# Nanobody design against a stress-response A/B barrel protein

The target is a stress-response A/B barrel domain-containing protein from Actinomycetes, possibly a single domain of it.

Target sequence: MIRHIAVIKLKPGCTPEQEQTFIDMVEDLVHHVDEIVSMSVGRSIGLDGSPTGAVALAADFANLADLNTYLTHPRHLAVSAYVAEIKETAMGADFEIERLEQA

Starting nanobody, numbered sequentially along the chain: QVQLVESGGALVQPGGSLRLSCAASGFTSEILLVRWYRQAPGKEREWVAGMVVGYGGTSYEDSVKGRFTISRDDARNTVYLQMNSLKPEDTAVYYCNVISDREYWGQGTQVTVSS

The predicted pose of the binder on its target:
Amino acid sequence: MIRHIAVIKLKPGCTPEQEQTFIDMVEDLVHHVDEIVSMSVGRSIGLDGSPTGAVALAADFANLADLNTYLTHPRHLAVSAYVAEIKETAMGADFEIERLEQA
Amino acid sequence: QVQLVESGGALVQPGGSLRLSCAASGFTSEILLVRWYRQAPGKEREWVAGMVVGYGGTSYEDSVKGRFTISRDDARNTVYLQMNSLKPEDTAVYYCNVISDREYWGQGTQVTVSS
Repeated sequence: MIRHIAVIKLKPGCTPEQEQTFIDMVEDLVHHVDEIVSMSVGRSIGLDGSPTGAVALAADFANLADLNTYLTHPRHLAVSAYVAEIKETAMGADFEIERLEQA
Repeated sequence: QVQLVESGGALVQPGGSLRLSCAASGFTSEILLVRWYRQAPGKEREWVAGMVVGYGGTSYEDSVKGRFTISRDDARNTVYLQMNSLKPEDTAVYYCNVISDREYWGQGTQVTVSS
């Protein structure tokens, strides 16, 4: 299982409508990309030292091939192209999920 | 087979207005994002405006905000750029860009703003 995470800091001039469009586009990916095992997206709460005006997402995929299908999907391309014009910066990671057992 | 054809570029005086059109044809996949770019002589192509189809999100490069408006006529598969209060700095070839199953570019239309 691969977990894909991203945090996108939006430009200071980004409007609430632009932010919501981005969130809506990300949420809509679940309806068009069957490879998505799970998806969560939301506004950063802005706790100590974390950015305000940012959107965070986390998505799970069965394997790397499924993640690559997601990353190359036309709807993901549209999201990436749109956000490129409203973002200030972004950071992300993709990692293999190892199940941790509770004691 | 997919074609994007821009029109409406002209010579106009500073302070004038133009409406650019981009006729889209041959698409078999849903159009997701429509954009305008421009390239001034000796400069790199730069993004001008974008519109997410089906959502409320439009975006504009800072120097054109309040002067330019992107819009779309779904029935005619046509994208527009209304350009008001034109400045000499707006002189460029304007390109239509569409994302559907992949990214597509038009051939461009020349806008010249000169007194």

All structures and outcomes here are computed predictions, and none has been tested by experiment.

## Candidate 1: Asp101→Trp

Asp101→Trp, in the binder's CDR3, is strongly disfavored by the calculation. The aspartate only grazes the target's Pro74, whereas the indole rests against it. Aromatic rings often pair well with proline, so the new contact does not explain the loss. The starting sequence remains the working design.

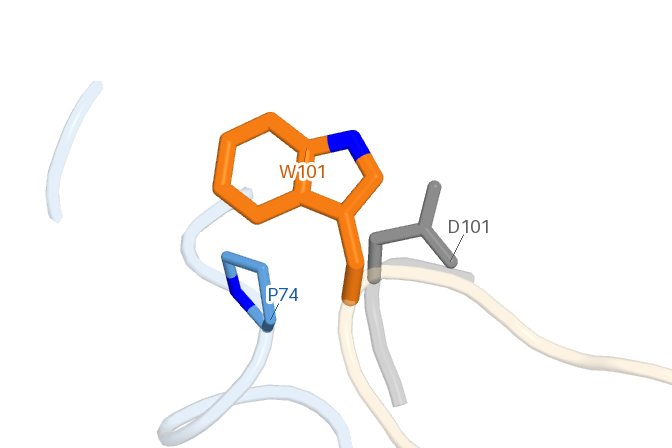
Asp101→Trp beside target Pro74, with the old side chain in gray, the new one in orange and the target in blue. Here and below, any dashes link polar atoms that lie close in one sampled model; the text counts only contacts that most of the models share.

## Candidate 2: Asp101→Gly

With Asp101→Gly at the same position, predicted affinity decreases sharply. The variant cannot be placed on the target with confidence. Since both adding bulk and removing the side chain hurt, the aspartate may contribute through its charge or by shaping CDR3, more than through its slight contact with target Pro74.

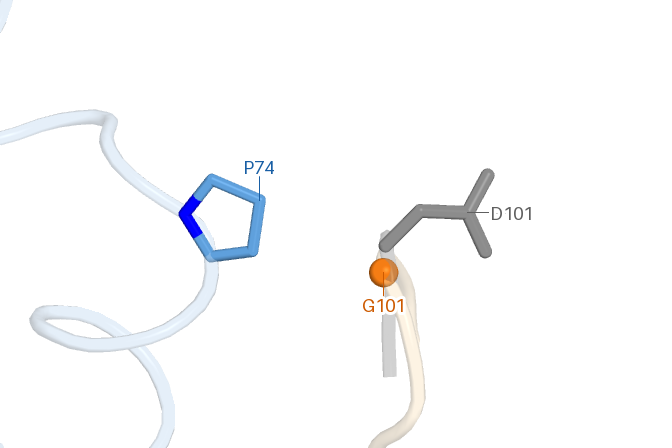
Asp101→Gly near target Pro74.

## Candidate 3: Leu32→Val

The predicted effect of Leu32→Val in CDR1 is strongly negative. The leucine lies against Pro74, Arg75 and Ala78 on a target helix, and with valine no reliable binding pose emerges. Valine is also hydrophobic, but it is shorter and branches close to the backbone, so it plausibly cannot reach this patch. Leu32 stays.

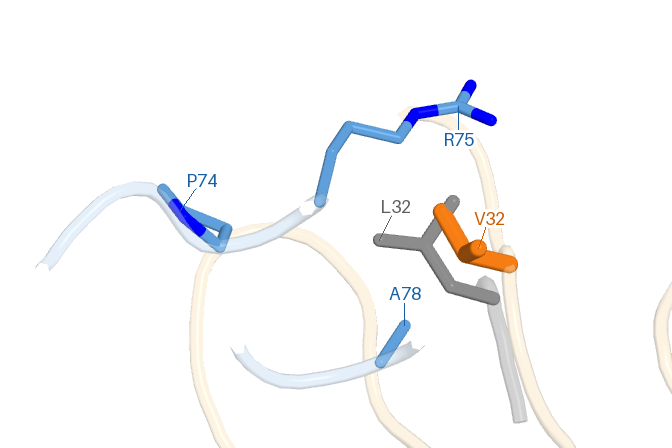
Leu32→Val with target Pro74, Arg75 and Ala78.

## Candidate 4: Glu30→Asp

Glu30→Asp in CDR1 is favored by the calculation. Both acids form a salt bridge with the target's Arg75, so the contact itself does not account for the gain. Aspartate has one fewer rotatable bond and may give up less freedom in making the same pairing. Asp30 enters the working design.

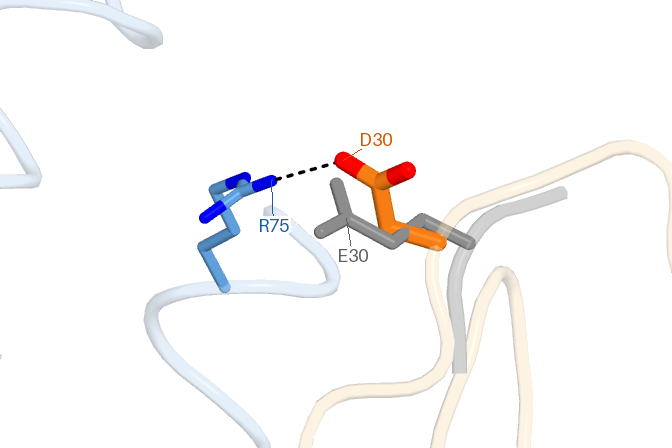
Glu30→Asp beside target Arg75.

## Candidate 5: Ile99→Leu

Predicted affinity decreases with Ile99→Leu in CDR3. Either isomer covers the target's nonpolar Leu77 and Ala78. Elsewhere, binder Leu32 picks up contact with target Pro74, and binder Tyr55 meets target Asp28 through packing and a hydrogen bond. These additions leave the decline unexplained, and the change is dropped.

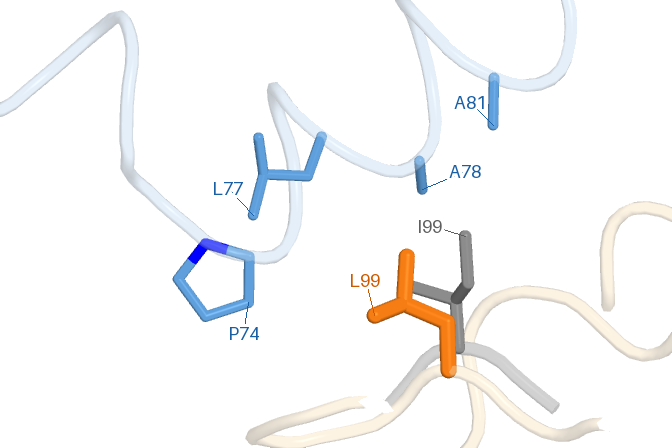
Ile99→Leu with target Pro74, Leu77, Ala78 and Ala81.

## Candidate 6: Asp101→Phe

Asp101→Phe in CDR3 has a negative predicted effect. Like the aspartate, the phenyl ring only brushes the target's Pro74. The binder thus appears to trade a charged group for a hydrophobic one that finds little to bury against. Asp101 is retained.

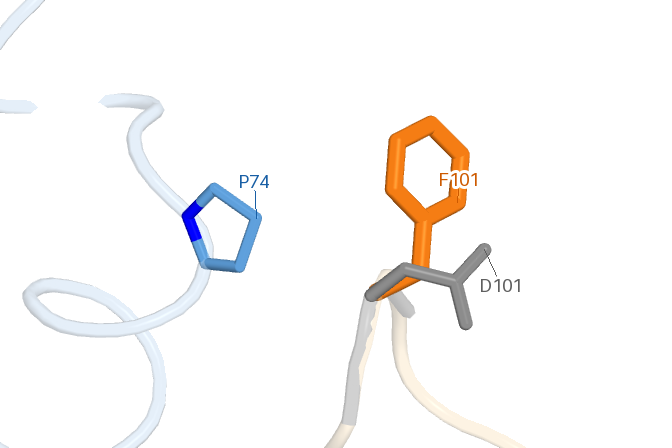
Asp101→Phe near target Pro74.

## Candidate 7: Asp101→Gly

Asp101→Gly, now made alongside Asp30, is heavily disfavored by the calculation. Again the complex has no dependable predicted arrangement. The improvement in CDR1 does not make this change tolerable, which supports a role for Asp101 beyond its marginal contact with target Pro74.

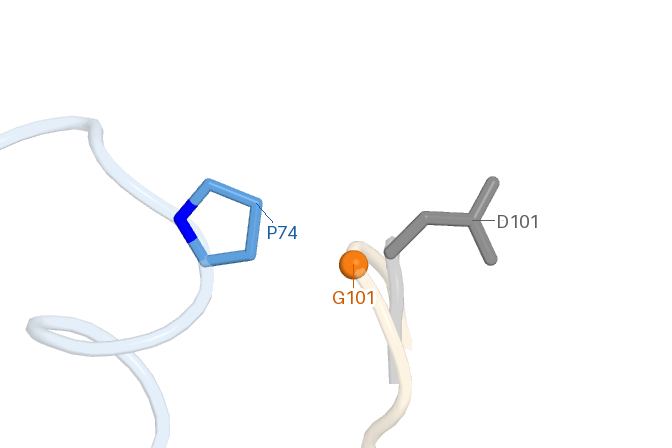
Asp101→Gly near target Pro74, with the variant laid onto the earlier design's pose.

## Candidate 8: Tyr55→His

For Tyr55→His in CDR2, predicted affinity decreases. The tyrosine spreads across target Thr21, Asp24 and Met25. Histidine keeps Thr21 and Asp24 and hydrogen-bonds to target Asp28, but loses Met25. The new polar contact apparently fails to make up for a larger, more hydrophobic ring against the methionine, and Tyr55 stays.

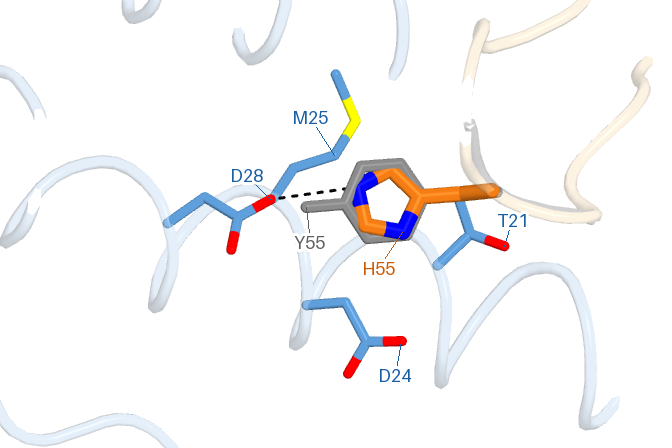
Tyr55→His with target Thr21, Asp24, Met25 and Asp28.

## Candidate 9: Tyr55→Phe

Tyr55→Phe leaves predicted affinity essentially unchanged. Phenylalanine holds on to target Asp24 and Met25 while exchanging Thr21 for Asp28. Hydrogen bonds from binder Trp47 and Ser59 to target Glu85 disappear with no evident net cost. Taken with the histidine result, this suggests that the ring's contact with Met25 matters more than the hydroxyl. The working design keeps tyrosine.

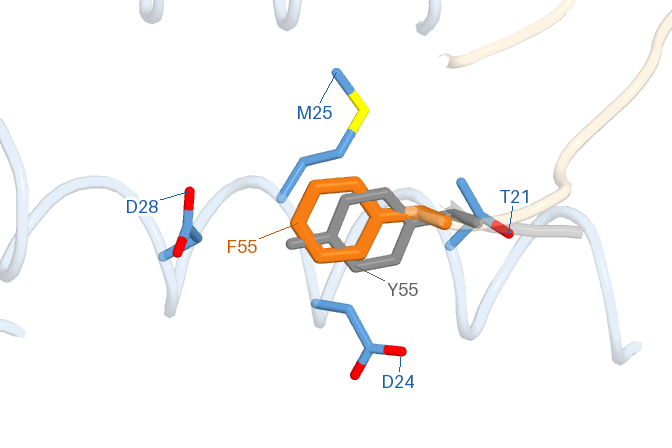
Tyr55→Phe with target Thr21, Asp24, Met25 and Asp28.

## Candidate 10: Ile99→Tyr

Ile99→Tyr in CDR3 brings a large decrease in predicted affinity. The isoleucine sits against target Leu77 and Ala78, while the tyrosine variant yields no trustworthy pose. A long, rigid ring may be too much for a site that suits a compact aliphatic group. The change is discarded.

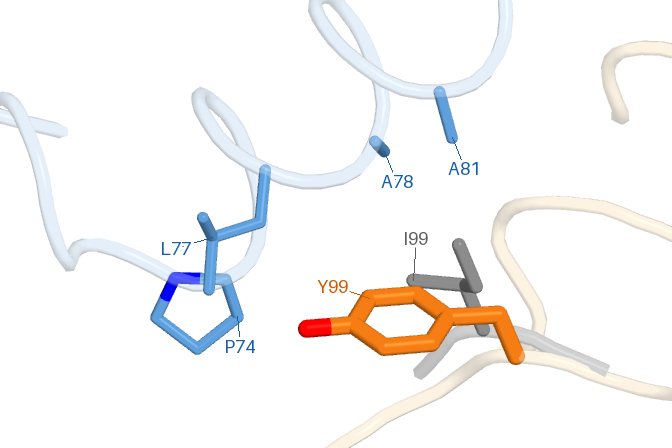
Ile99→Tyr with target Pro74, Leu77, Ala78 and Ala81.

## Candidate 11: Ser59→Tyr

With Ser59→Tyr in CDR2, predicted affinity increases. The serine offers a hydrogen bond to target Glu85, whereas tyrosine lies across Tyr82, Glu85 and Ile86, at the end of that helix.

Binder Trp47 loses its hydrogen bond to Glu85, and target Thr21 loses both its contact with binder Tyr55 and its hydrogen bond to the backbone of binder Gly57. Covering the aromatic and aliphatic surface around Glu85 seems to outweigh these losses. Tyr59 joins Asp30 in the working design.

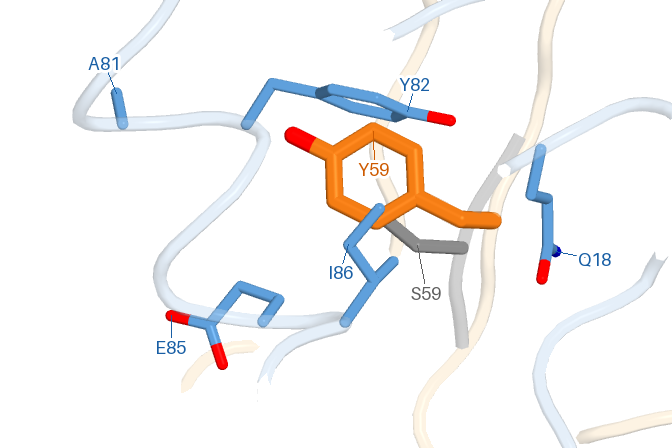
Ser59→Tyr with target Gln18, Ala81, Tyr82, Glu85 and Ile86.

## Candidate 12: Ile99→Leu

The predicted effect of Ile99→Leu, this time with Tyr59 present, is neutral. Leucine again preserves the contacts with target Leu77 and Ala78. Binder Tyr55 regains target Thr21, while binder Leu33 loses target Ala81. The cost of this change evidently depends on the surrounding sequence, but it offers no advantage in either setting, so Ile99 remains.

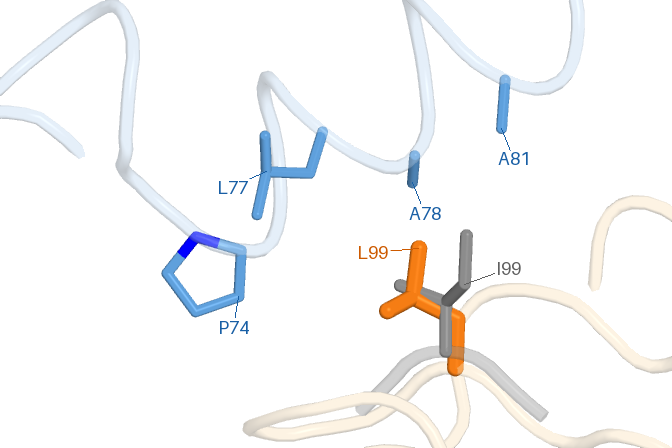
Ile99→Leu in the Tyr59 background, with target Pro74, Leu77, Ala78 and Ala81.

## Candidate 13: Val52→Phe

The calculation strongly disfavors Val52→Phe in CDR2. Valine nestles among target Thr21, Met25 and Tyr82, where two helical stretches come together. With phenylalanine, the binder's placement becomes uncertain. The likely cause is a ring too large for that space, and Val52 is kept.

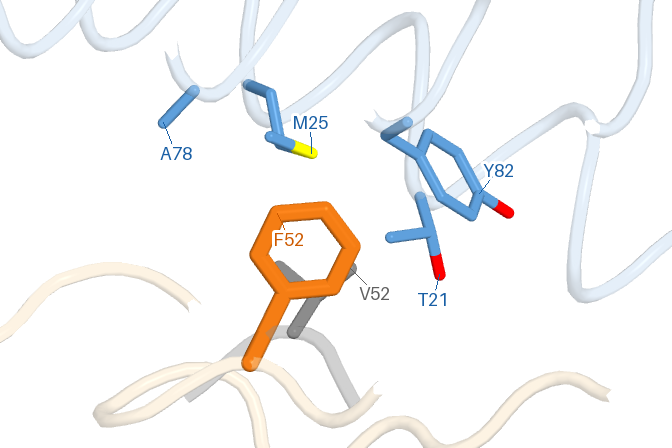
Val52→Phe with target Thr21, Met25, Ala78 and Tyr82.

## Candidate 14: Ser100→Tyr

Ser100→Tyr in CDR3 is disfavored by the calculation. Neither side chain does more than skim the target's Pro74, and the variant loses the salt bridge between binder Asp30 and target Arg75. The added bulk may disturb the neighboring CDR1 without earning a useful contact of its own. Ser100 stays.

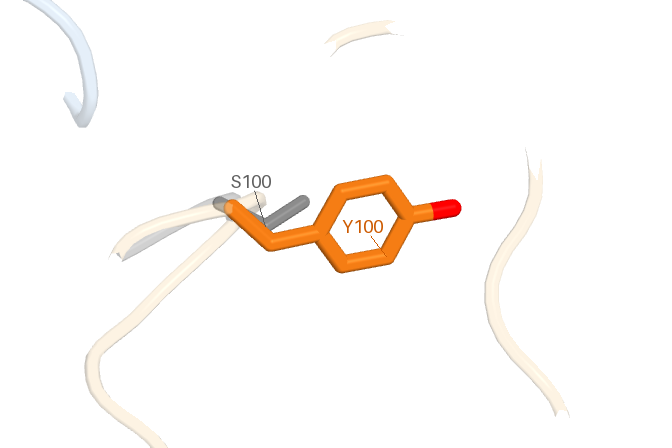
Ser100→Tyr, with no target residue close enough to be drawn.

## Candidate 15: Leu33→Tyr

Predicted affinity decreases steeply with Leu33→Tyr in CDR1. The leucine fits against target Ala78 and Ala81. Tyrosine leaves Ala78, extends over Ala81, Tyr82 and Glu85, and hydrogen-bonds to Glu85. That glutamate also gains a salt bridge from binder Arg35 and a hydrogen bond from binder Trp47.

Meanwhile CDR2 loosens its hold: Val52 loses target Thr21, the Thr58 backbone loses its hydrogen bond to target Gln18, and Tyr59 leaves Glu85 while picking up Gln18. The larger ring probably displaces CDR2 at a cost the new polar contacts cannot repay. The change is not kept.

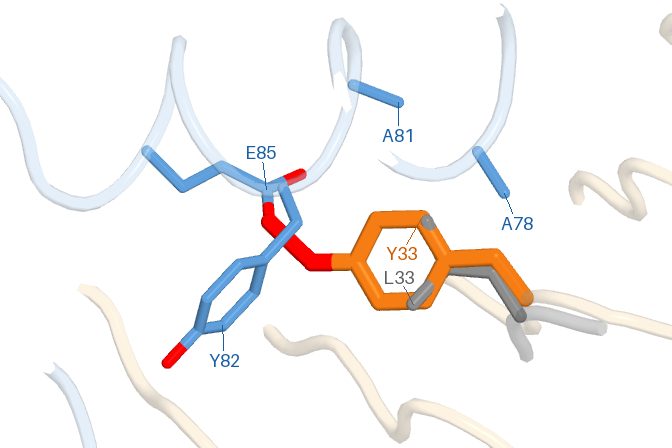
Leu33→Tyr with target Ala78, Ala81, Tyr82 and Glu85.

## Candidate 16: Leu33→Asn

Leu33→Asn has a strongly negative predicted effect. Asparagine touches target Ala78 and hydrogen-bonds to its backbone, but gives up Ala81, and binder Val52 again loses target Thr21. An amide of roughly leucine's shape is a poor match for alanine methyl groups. Together with the tyrosine result, this suggests that the position needs both moderate size and nonpolar character, so Leu33 remains.

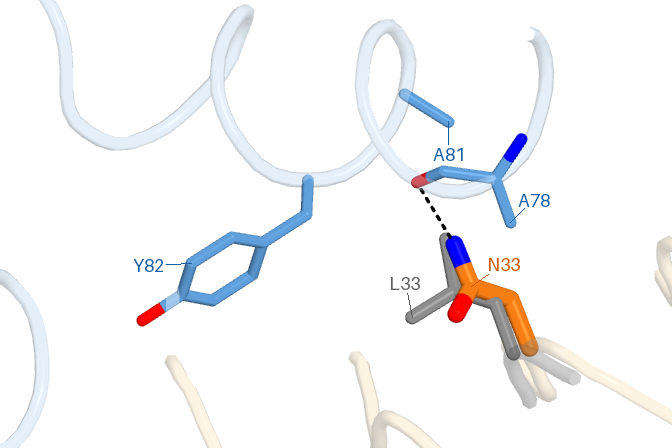
Leu33→Asn with target Ala78, Ala81 and Tyr82.

## Candidate 17: Tyr59→His

Tyr59→His in CDR2 is strongly disfavored by the calculation. Histidine still meets target Tyr82 and Glu85 but no longer reaches Ile86, and a salt bridge forming between binder Arg35 and Glu85 does not compensate. Neither serine nor histidine covers Ile86, which points to that hydrophobic contact as part of tyrosine's advantage. The working design retains Tyr59.

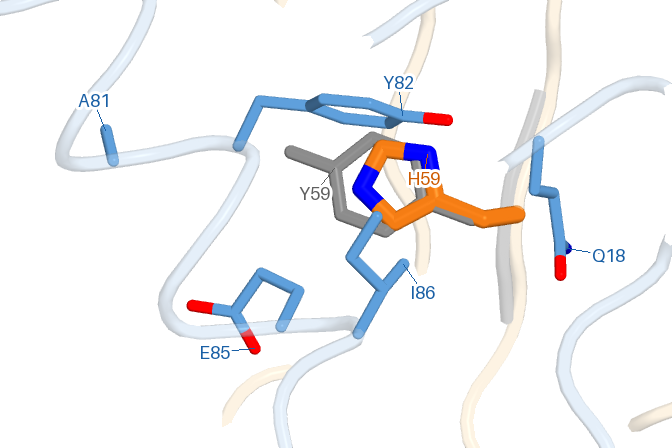
Tyr59→His with target Gln18, Ala81, Tyr82, Glu85 and Ile86.

## Candidate 18: Gly57→Ala

The predicted effect of Gly57→Ala in CDR2 is positive. Glycine makes only glancing contact with target Thr21, while alanine settles against it. Binder Tyr55 also returns to Thr21, and binder Leu33 gains target Tyr82. The methyl group probably fills a small gap, and it may also stiffen a glycine-rich loop. Ala57 is carried forward with Asp30 and Tyr59.

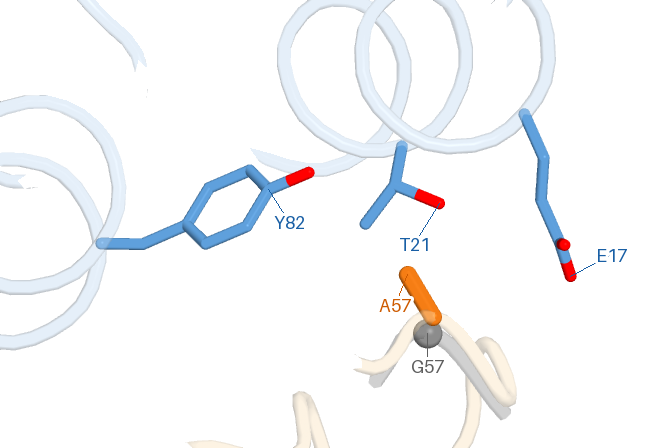
Gly57→Ala with target Glu17, Thr21 and Tyr82.

## Candidate 19: Gly56→Glu

Gly56→Glu in CDR2 makes no appreciable difference to predicted affinity. Glycine hardly reaches the target's Glu17, and glutamate brings a like charge close to it. Any repulsion seems weak or offset, perhaps because both side chains can turn toward solvent. Gly56 stays.

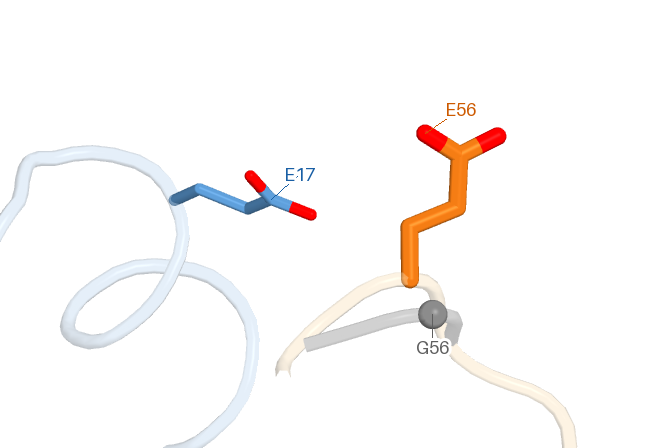
Gly56→Glu near target Glu17.

## The final design

The best design overall is candidate 18, which carries Glu30→Asp, Gly57→Ala and Ser59→Tyr. Its predicted affinity is far higher than that of the starting nanobody, and its interface is modelled with confidence.

Final sequence: QVQLVESGGALVQPGGSLRLSCAASGFTSDILLVRWYRQAPGKEREWVAGMVVGYGATYYEDSVKGRFTISRDDARNTVYLQMNSLKPEDTAVYYCNVISDREYWGQGTQVTVSS

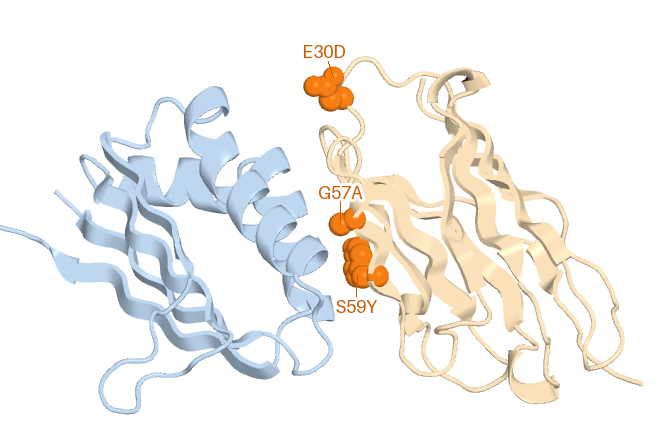
The final complex, with the target in pale blue, the binder in pale orange and the side chains that differ from the start as orange spheres.

## What the target wants from a binder

The predictions favor closely fitted nonpolar side chains on the target's helical face. Along one stretch, binder Leu32 covers target Arg75 and Ala78, Leu33 covers Ala81 and Tyr82, and Ile99 covers Leu77 and Ala78. These positions suit medium aliphatic residues, with leucine at 99 at best equal to isoleucine. Binder Val52 links target Tyr82 to Thr21 and Met25, and appears to need a compact side chain. At binder position 57, alanine is preferred to glycine against Thr21.

Aromatic rings are favored at binder positions 55 and 59: tyrosine or phenylalanine at 55, over target Asp24 and Met25, and tyrosine at 59, reaching across Tyr82 and Glu85 to Ile86. An acid at binder position 30, preferably aspartate, pairs with target Arg75. Binder Trp47, in the framework, rests against target Glu85, and the backbone of binder Thr58 hydrogen-bonds to target Gln18, though neither position is tested by a change.

The calculations argue against aromatic bulk at binder positions 33, 52, 99 and 100, shortening Leu32, making position 33 polar, and histidine at 55 or 59. They also favor keeping Asp101, despite how little of the target it touches. New hydrogen bonds or salt bridges to target Asp28 or Glu85 appear only in disfavored candidates, so the predictions give no reason to trade nonpolar fit for them.